# Refining a minibinder against a UPF0033 domain

Target, a UPF0033 domain-containing protein from Aquificota: MGRVIRLDVRDMEPPQPLVEISRRLGELEEGDRLEVLGSRPFVNLIPRLEELGFKYSIEEVEEGYLLTVER

Starting binder, 94 residues: SEKEKEKKERVIKILQMHIDLIEAVINDKKENNKPLSDEIIKLYKKLVKKFKKYEKSEEVNEEEFDQLFDLFGELLLLFKEIDPEYAEYFGFEY

The predicted pose of the binder on its target:
């Protein structure tokens, strides 16, 4: 069973969220799961996730938006 | 070592995608007679040079990986300061 990597980008100033999410995507191994909590619904990230072949979901939660990414 | 090769290929794909977007903005600015500063162009060339070195390396180097993303972040921060209008193009705003 892989790792669950949790990242909170709500207090980061752009472009830092993109940089850190991209870094974690590069580290994500098969079986790993990346969970990102953000203030916005990750709309601009979706085409990149799809082009790179990641599985993802985005859910509105009380604290903001939760992006989940798997390989 | 197959696992390390797969990671390297994924990192290359991620960074190449972002580098292509940066290059597109640079070219768009030139075509519109609003070329970006020498500082941005120098940093872009530095990123491309390090990226090509990373591509050629047989070994996965975590320090080189971190340096690439740090440089990518530095370049994007300069873009935001000079042309915040392009923030959405790069997906700076997630």

The target site combined a hydrophobic patch (P15, L18, V19, L25, L52), charged residues such as R23, E29, R48 and R71, and a stretch from R40 to L45. The binder covered it with helices 1 and 3, part of helix 4 and a C-terminal tail. All structures and binding effects described here were computed, and none were measured.

Each candidate was compared with the baseline, the best design up to that point. Mutations always refer to the binder.

## 1. V11S, I14T and F90W

This candidate ranked worse and had no reliable pose. Binder V11 had rested on target G26, I14 on L25 and L52, and the F90 backbone had hydrogen-bonded to R48. Small polar side chains may suit that greasy surface poorly, but the bulkier tryptophan could also have contributed.

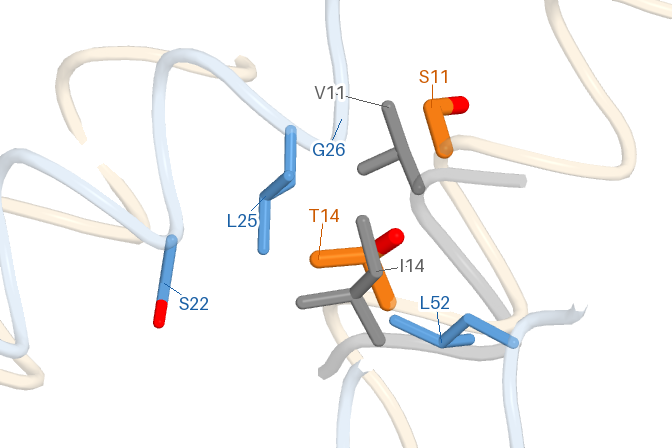
I14T and V11S near target S22, L25, G26 and L52, with old side chains gray, new ones orange and target residues blue. Each close-up shows one of several predicted models, with close polar atoms joined by dashes; the text goes by what most predictions agree on, which may be fewer bonds.

## 2. K13Q

K13Q left the ranking essentially unchanged and was not kept. The lysine in helix 1 had only grazed target L52, whereas glutamine packed against it, and binder M17 reached target E51. These extra contacts brought no predicted benefit.

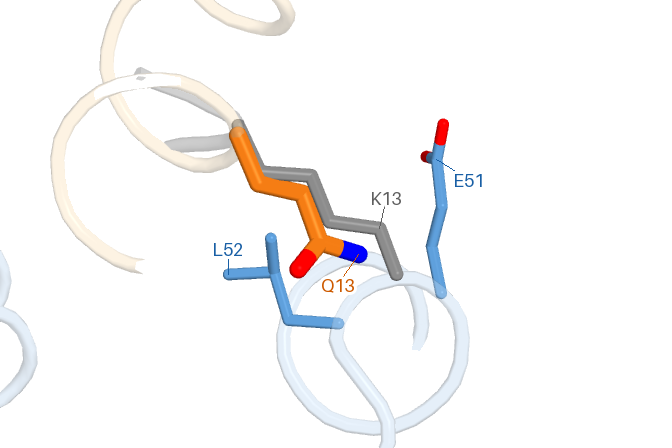
K13Q beside target E51 and L52.

## 3. E6F

E6F was computed to be unfavorable, leaving the binder's placement uncertain. The glutamate in helix 1 had formed a salt bridge with target R71. Phenylalanine cannot supply that negative charge, a plausible reason for the decline.

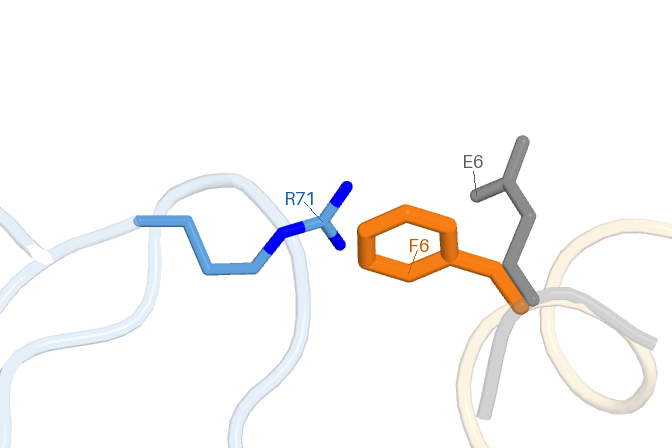
E6F beside target R71.

## 4. L76E, E93P and Y94D

Together these ranked far lower, with no dependable pose. Binder L76 had packed on target P15, E93 had paired with R40 and hydrogen-bonded through its backbone to N44, and Y94 had nestled among V9, P17 and F42. A charge against a nonpolar patch could be costly, as could proline, which restricts the backbone and lacks an amide hydrogen.

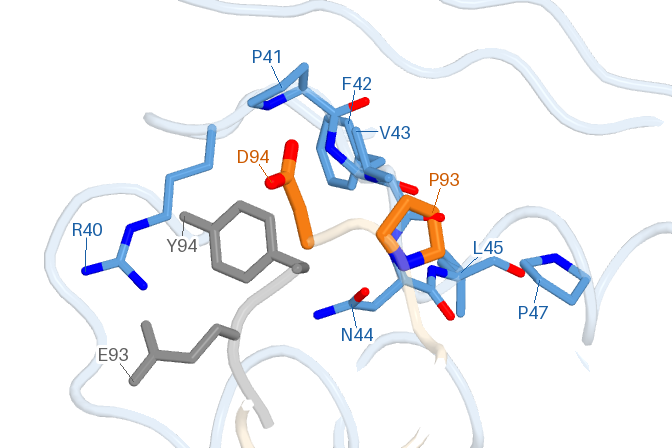
Y94D and E93P laid onto the earlier pose, near target R40 through L45 and P47.

## 5. Y94D

Alone, Y94D ranked level with the baseline and was not adopted. The terminal tyrosine's broad packing and its hydrogen bonds to target S39 and F42 gave way to an aspartate that touched F42 and N44 and bonded to the backbone of N44 and L45. The two arrangements apparently balanced, pointing to L76E or E93P in the previous decline.

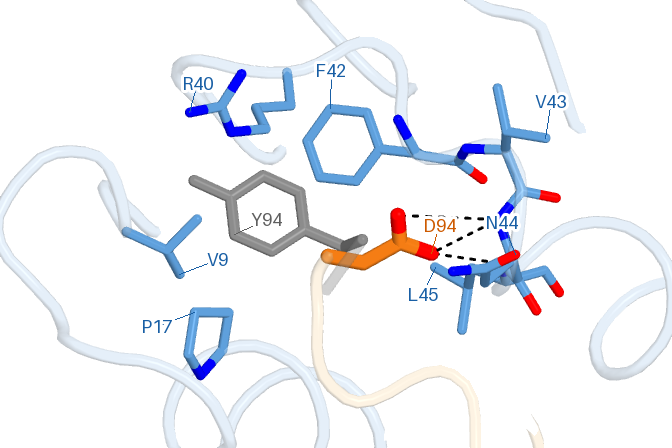
Y94D with target V9, P17, R40, F42, N44 and L45.

## 6. H18F

H18F ranked far better and became the baseline. Like the histidine, the phenylalanine in helix 1 packed on target L18 and R48, although the hydrogen bond to S22 disappeared. Binder M17, L21 and L77 gained packing on target E51, R48 and P15, respectively, while the E6 salt bridge to target R71 was lost. A nonpolar ring is cheaper to bury than histidine, which probably outweighed the missing bonds.

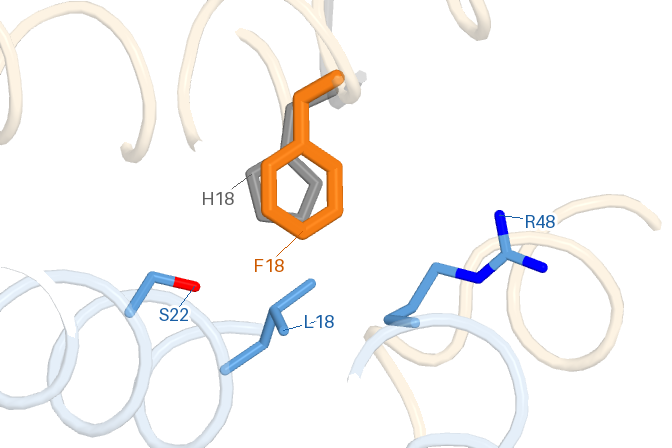
H18F among target L18, S22 and R48.

## 7. K7D, L77F and F90Y

The ranking fell sharply with this trio. Binder D7 gained a salt bridge to target R71, but F77 only brushed P15, where leucine had packed, and position 90 remained marginal. Binder R10 also lost its hydrogen bonds to the backbone of target G26 and L28. The new charge pair evidently did not compensate, though no single mutation could be blamed.

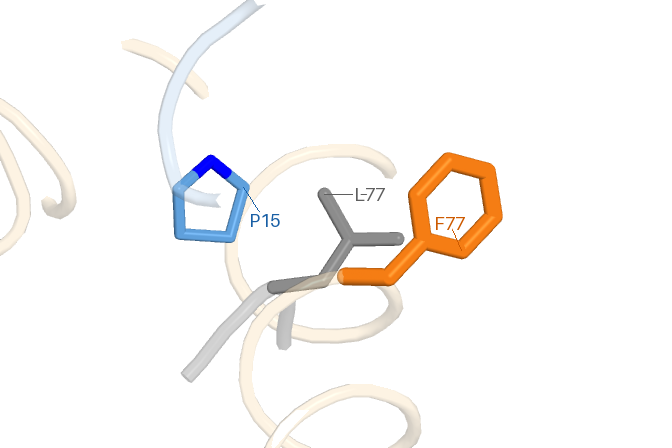
L77F beside target P15.

## 8. L76V

L76V ranked lower. Leucine in helix 3 had reached both P15 and L18 of the target, while the shorter valine reached only P15. Binder F92 lost its packing on target P15 too. Hydrophobic character alone seemed insufficient here without leucine's length.

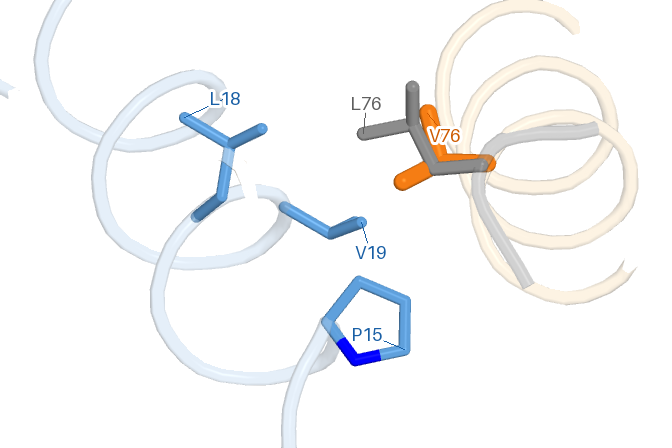
L76V near target P15, L18 and V19.

## 9. Y94D

With F18 now present, Y94D was computed to be strongly favorable and was carried forward. The tyrosine's extensive contacts, including those with target V9, P17 and F42, were replaced by a hydrogen bond from the D94 backbone to R40. The tail rearranged: binder G91 and F92 made backbone hydrogen bonds to target L45 and N44, and E93 packed on R40 instead of forming a salt bridge.

Removing the ring may have let the tail settle better. The contacts did not reveal why this needed F18, but a neutral mutation had become useful in a new background.

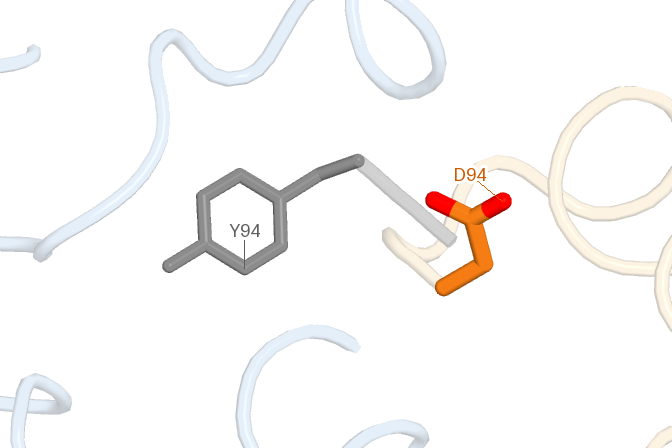
Y94D, with the old binder laid onto the new pose and no target residue close enough to draw.

## 10. K3E

K3E made no appreciable difference to the ranking, so the baseline stood. A salt bridge with target E29 became a close approach of like charges. Near the binder's N-terminus, water may have screened both interactions.

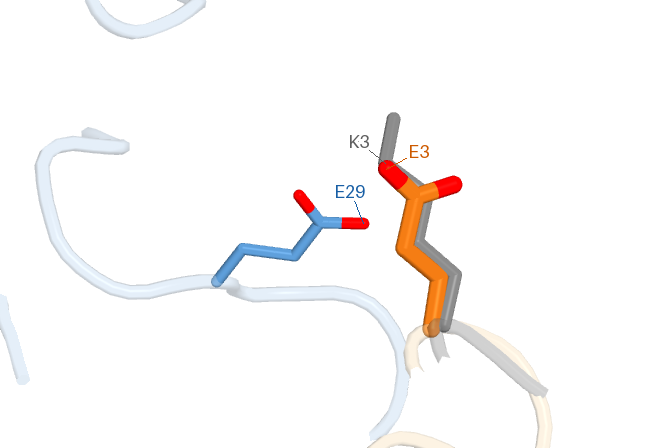
K3E beside target E29.

## 11. A87N, Y89P and D94E

This combination ranked much worse. Binder position 87 lost its faint contact with target N44, P89 lost the backbone hydrogen bond to R48, and E94 scarcely met R40. The tail's bonds to target V43, N44 and L45 were also disrupted. Proline may have distorted helix 4 and displaced the tail, though its effect was not isolated.

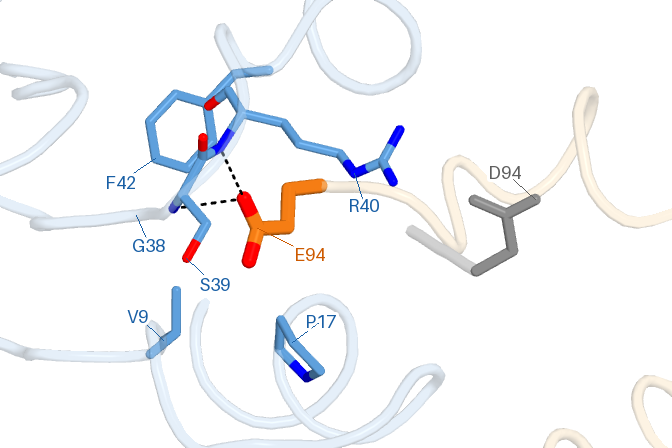
D94E near target S39, R40 and F42, with the old binder laid onto the new pose.

## 12. R10F, F90D and F92D

These mutations were computed to be highly unfavorable, and no trustworthy pose emerged. Binder R10 had hydrogen-bonded to the backbone of target G26 and L28, F90 had skimmed L18 and R48, and F92 had packed on P15 and L18. Placing aspartates by that hydrophobic patch was a likely cost, inseparable here from the change at position 10.

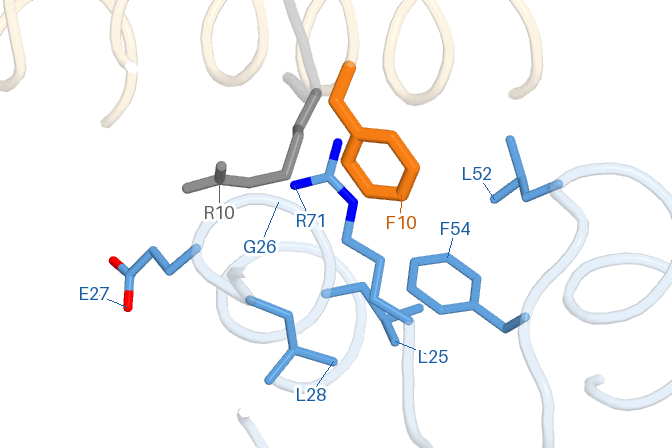
R10F near target G26, L28, L52, F54 and R71.

## 13. K3E, R10I and F92Y

This candidate ranked higher and became the baseline. Binder I10 gave up arginine's hydrogen bonds but still packed on target R71, now without a like-charge conflict. Binder E6 regained its salt bridge to R71, and K7 formed one with target E29, against which E3 also lay. Y92 preserved phenylalanine's packing on target P15 and L18 and its backbone bond to N44.

Relieving repulsion near R71 was a plausible explanation. K3E had been neutral alone, but the shares of R10I and F92Y remained unknown.

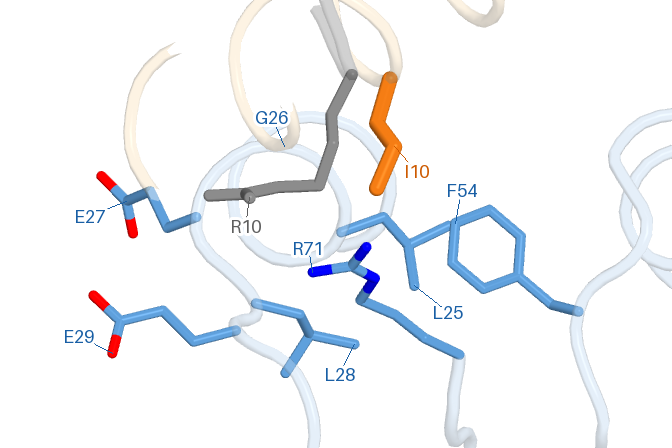
R10I near target G26, L28, E29, F54 and R71.

## 14. E93N

E93N dropped the ranking steeply. The tail's glutamate had packed on target R40 and F42 and hydrogen-bonded to the backbone of V43 and N44. Asparagine made only glancing contact with target P14 and R40. Shorter and uncharged, it presumably could not anchor the tail in the same way.

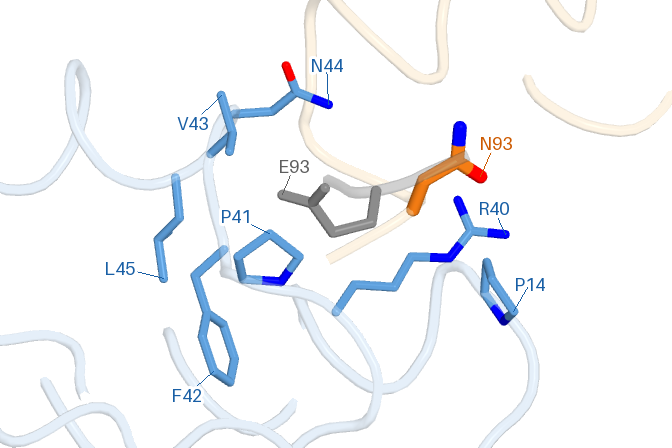
E93N near target P14 and R40 through L45.

## 15. E6Y, M17Q and L76Y

The resulting design ranked far lower, and its pose shifted. Binder Y6 packed on target F54 and R71 in place of the salt bridge. Q17 bonded to the backbone of target N44 but lost methionine's packing on E51 and L52, while Y76 contacted P14 and P15 and left L18. Any of these losses, or the shift itself, could have mattered.

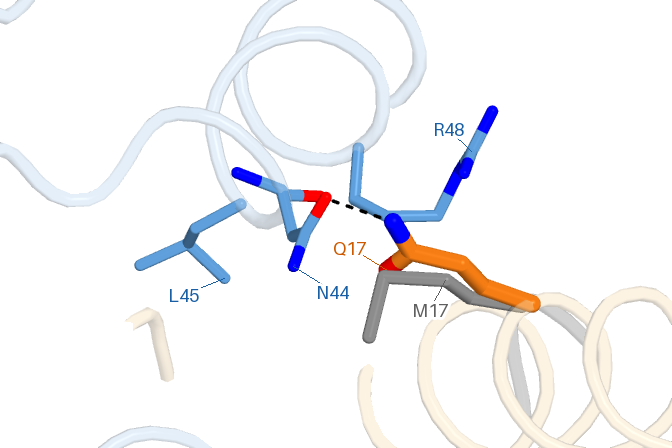
M17Q near target N44, L45 and R48, with the old binder laid onto the new pose.

## 16. M17F, F72I and D94Y

This set ranked far worse. Binder F17 retained only target R48 of methionine's partners, and I72 lost phenylalanine's contact with V19. Y94 returned to its old place among target V9, P17 and F42. The decline agreed with the earlier preference for D94, although the helix mutations could also account for it.

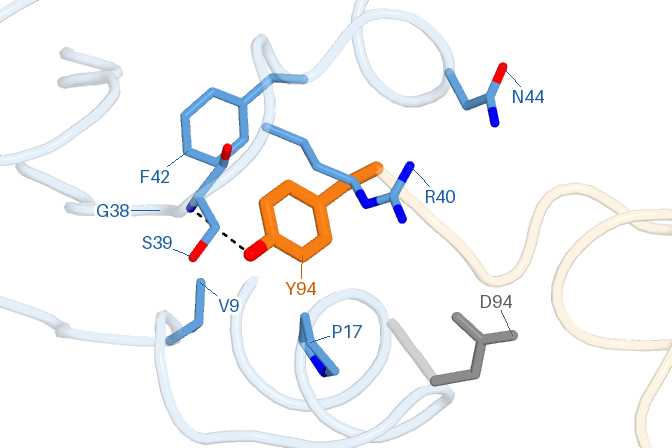
D94Y near target V9, P17, R40 and F42, with the old binder laid onto the new pose.

## The final design and what the target wants

Candidate 13 was the best overall, carrying K3E, R10I, H18F, F92Y and Y94D. It ranked far better than the start, and its interface was predicted with confidence.

Final binder: SEEEKEKKEIVIKILQMFIDLIEAVINDKKENNKPLSDEIIKLYKKLVKKFKKYEKSEEVNEEEFDQLFDLFGELLLLFKEIDPEYAEYFGYED

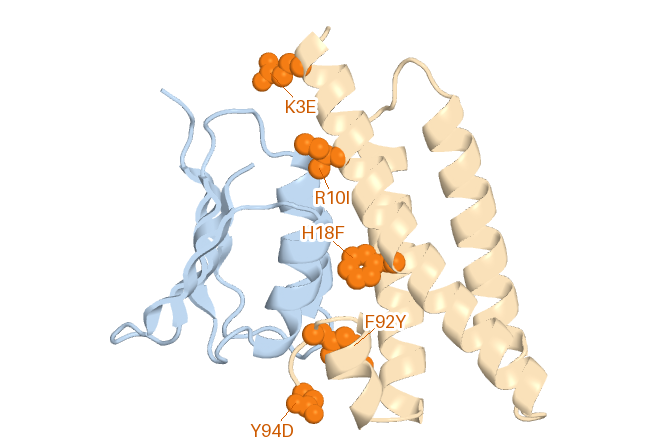
The final complex, with the target pale blue, the binder pale orange and side chains that differ from the start as orange spheres.

The predictions favored hydrophobic coverage of target P15 and L18, with phenylalanine at binder position 18 and leucine rather than valine at 76. An aromatic residue at 92 shared that patch. Binder I14, M17 and F72 covered target L25, L52 and V19, although they were only changed in combinations.

In the tail, the predictions favored glutamate at 93 and, once F18 was present, aspartate at 94, with hydrogen bonds along target R40 to L45. Near target R71, they favored glutamate at binder position 6 and possibly an uncharged isoleucine at 10. Binder D66 and D70 paired with target R23 but were never varied, while positions 3 and 13 tolerated the mutations tried.

The predictions argued against shortening residue 76 or replacing E93 with asparagine and, less directly, against charges on the hydrophobic patch or prolines in helix 4 and the tail.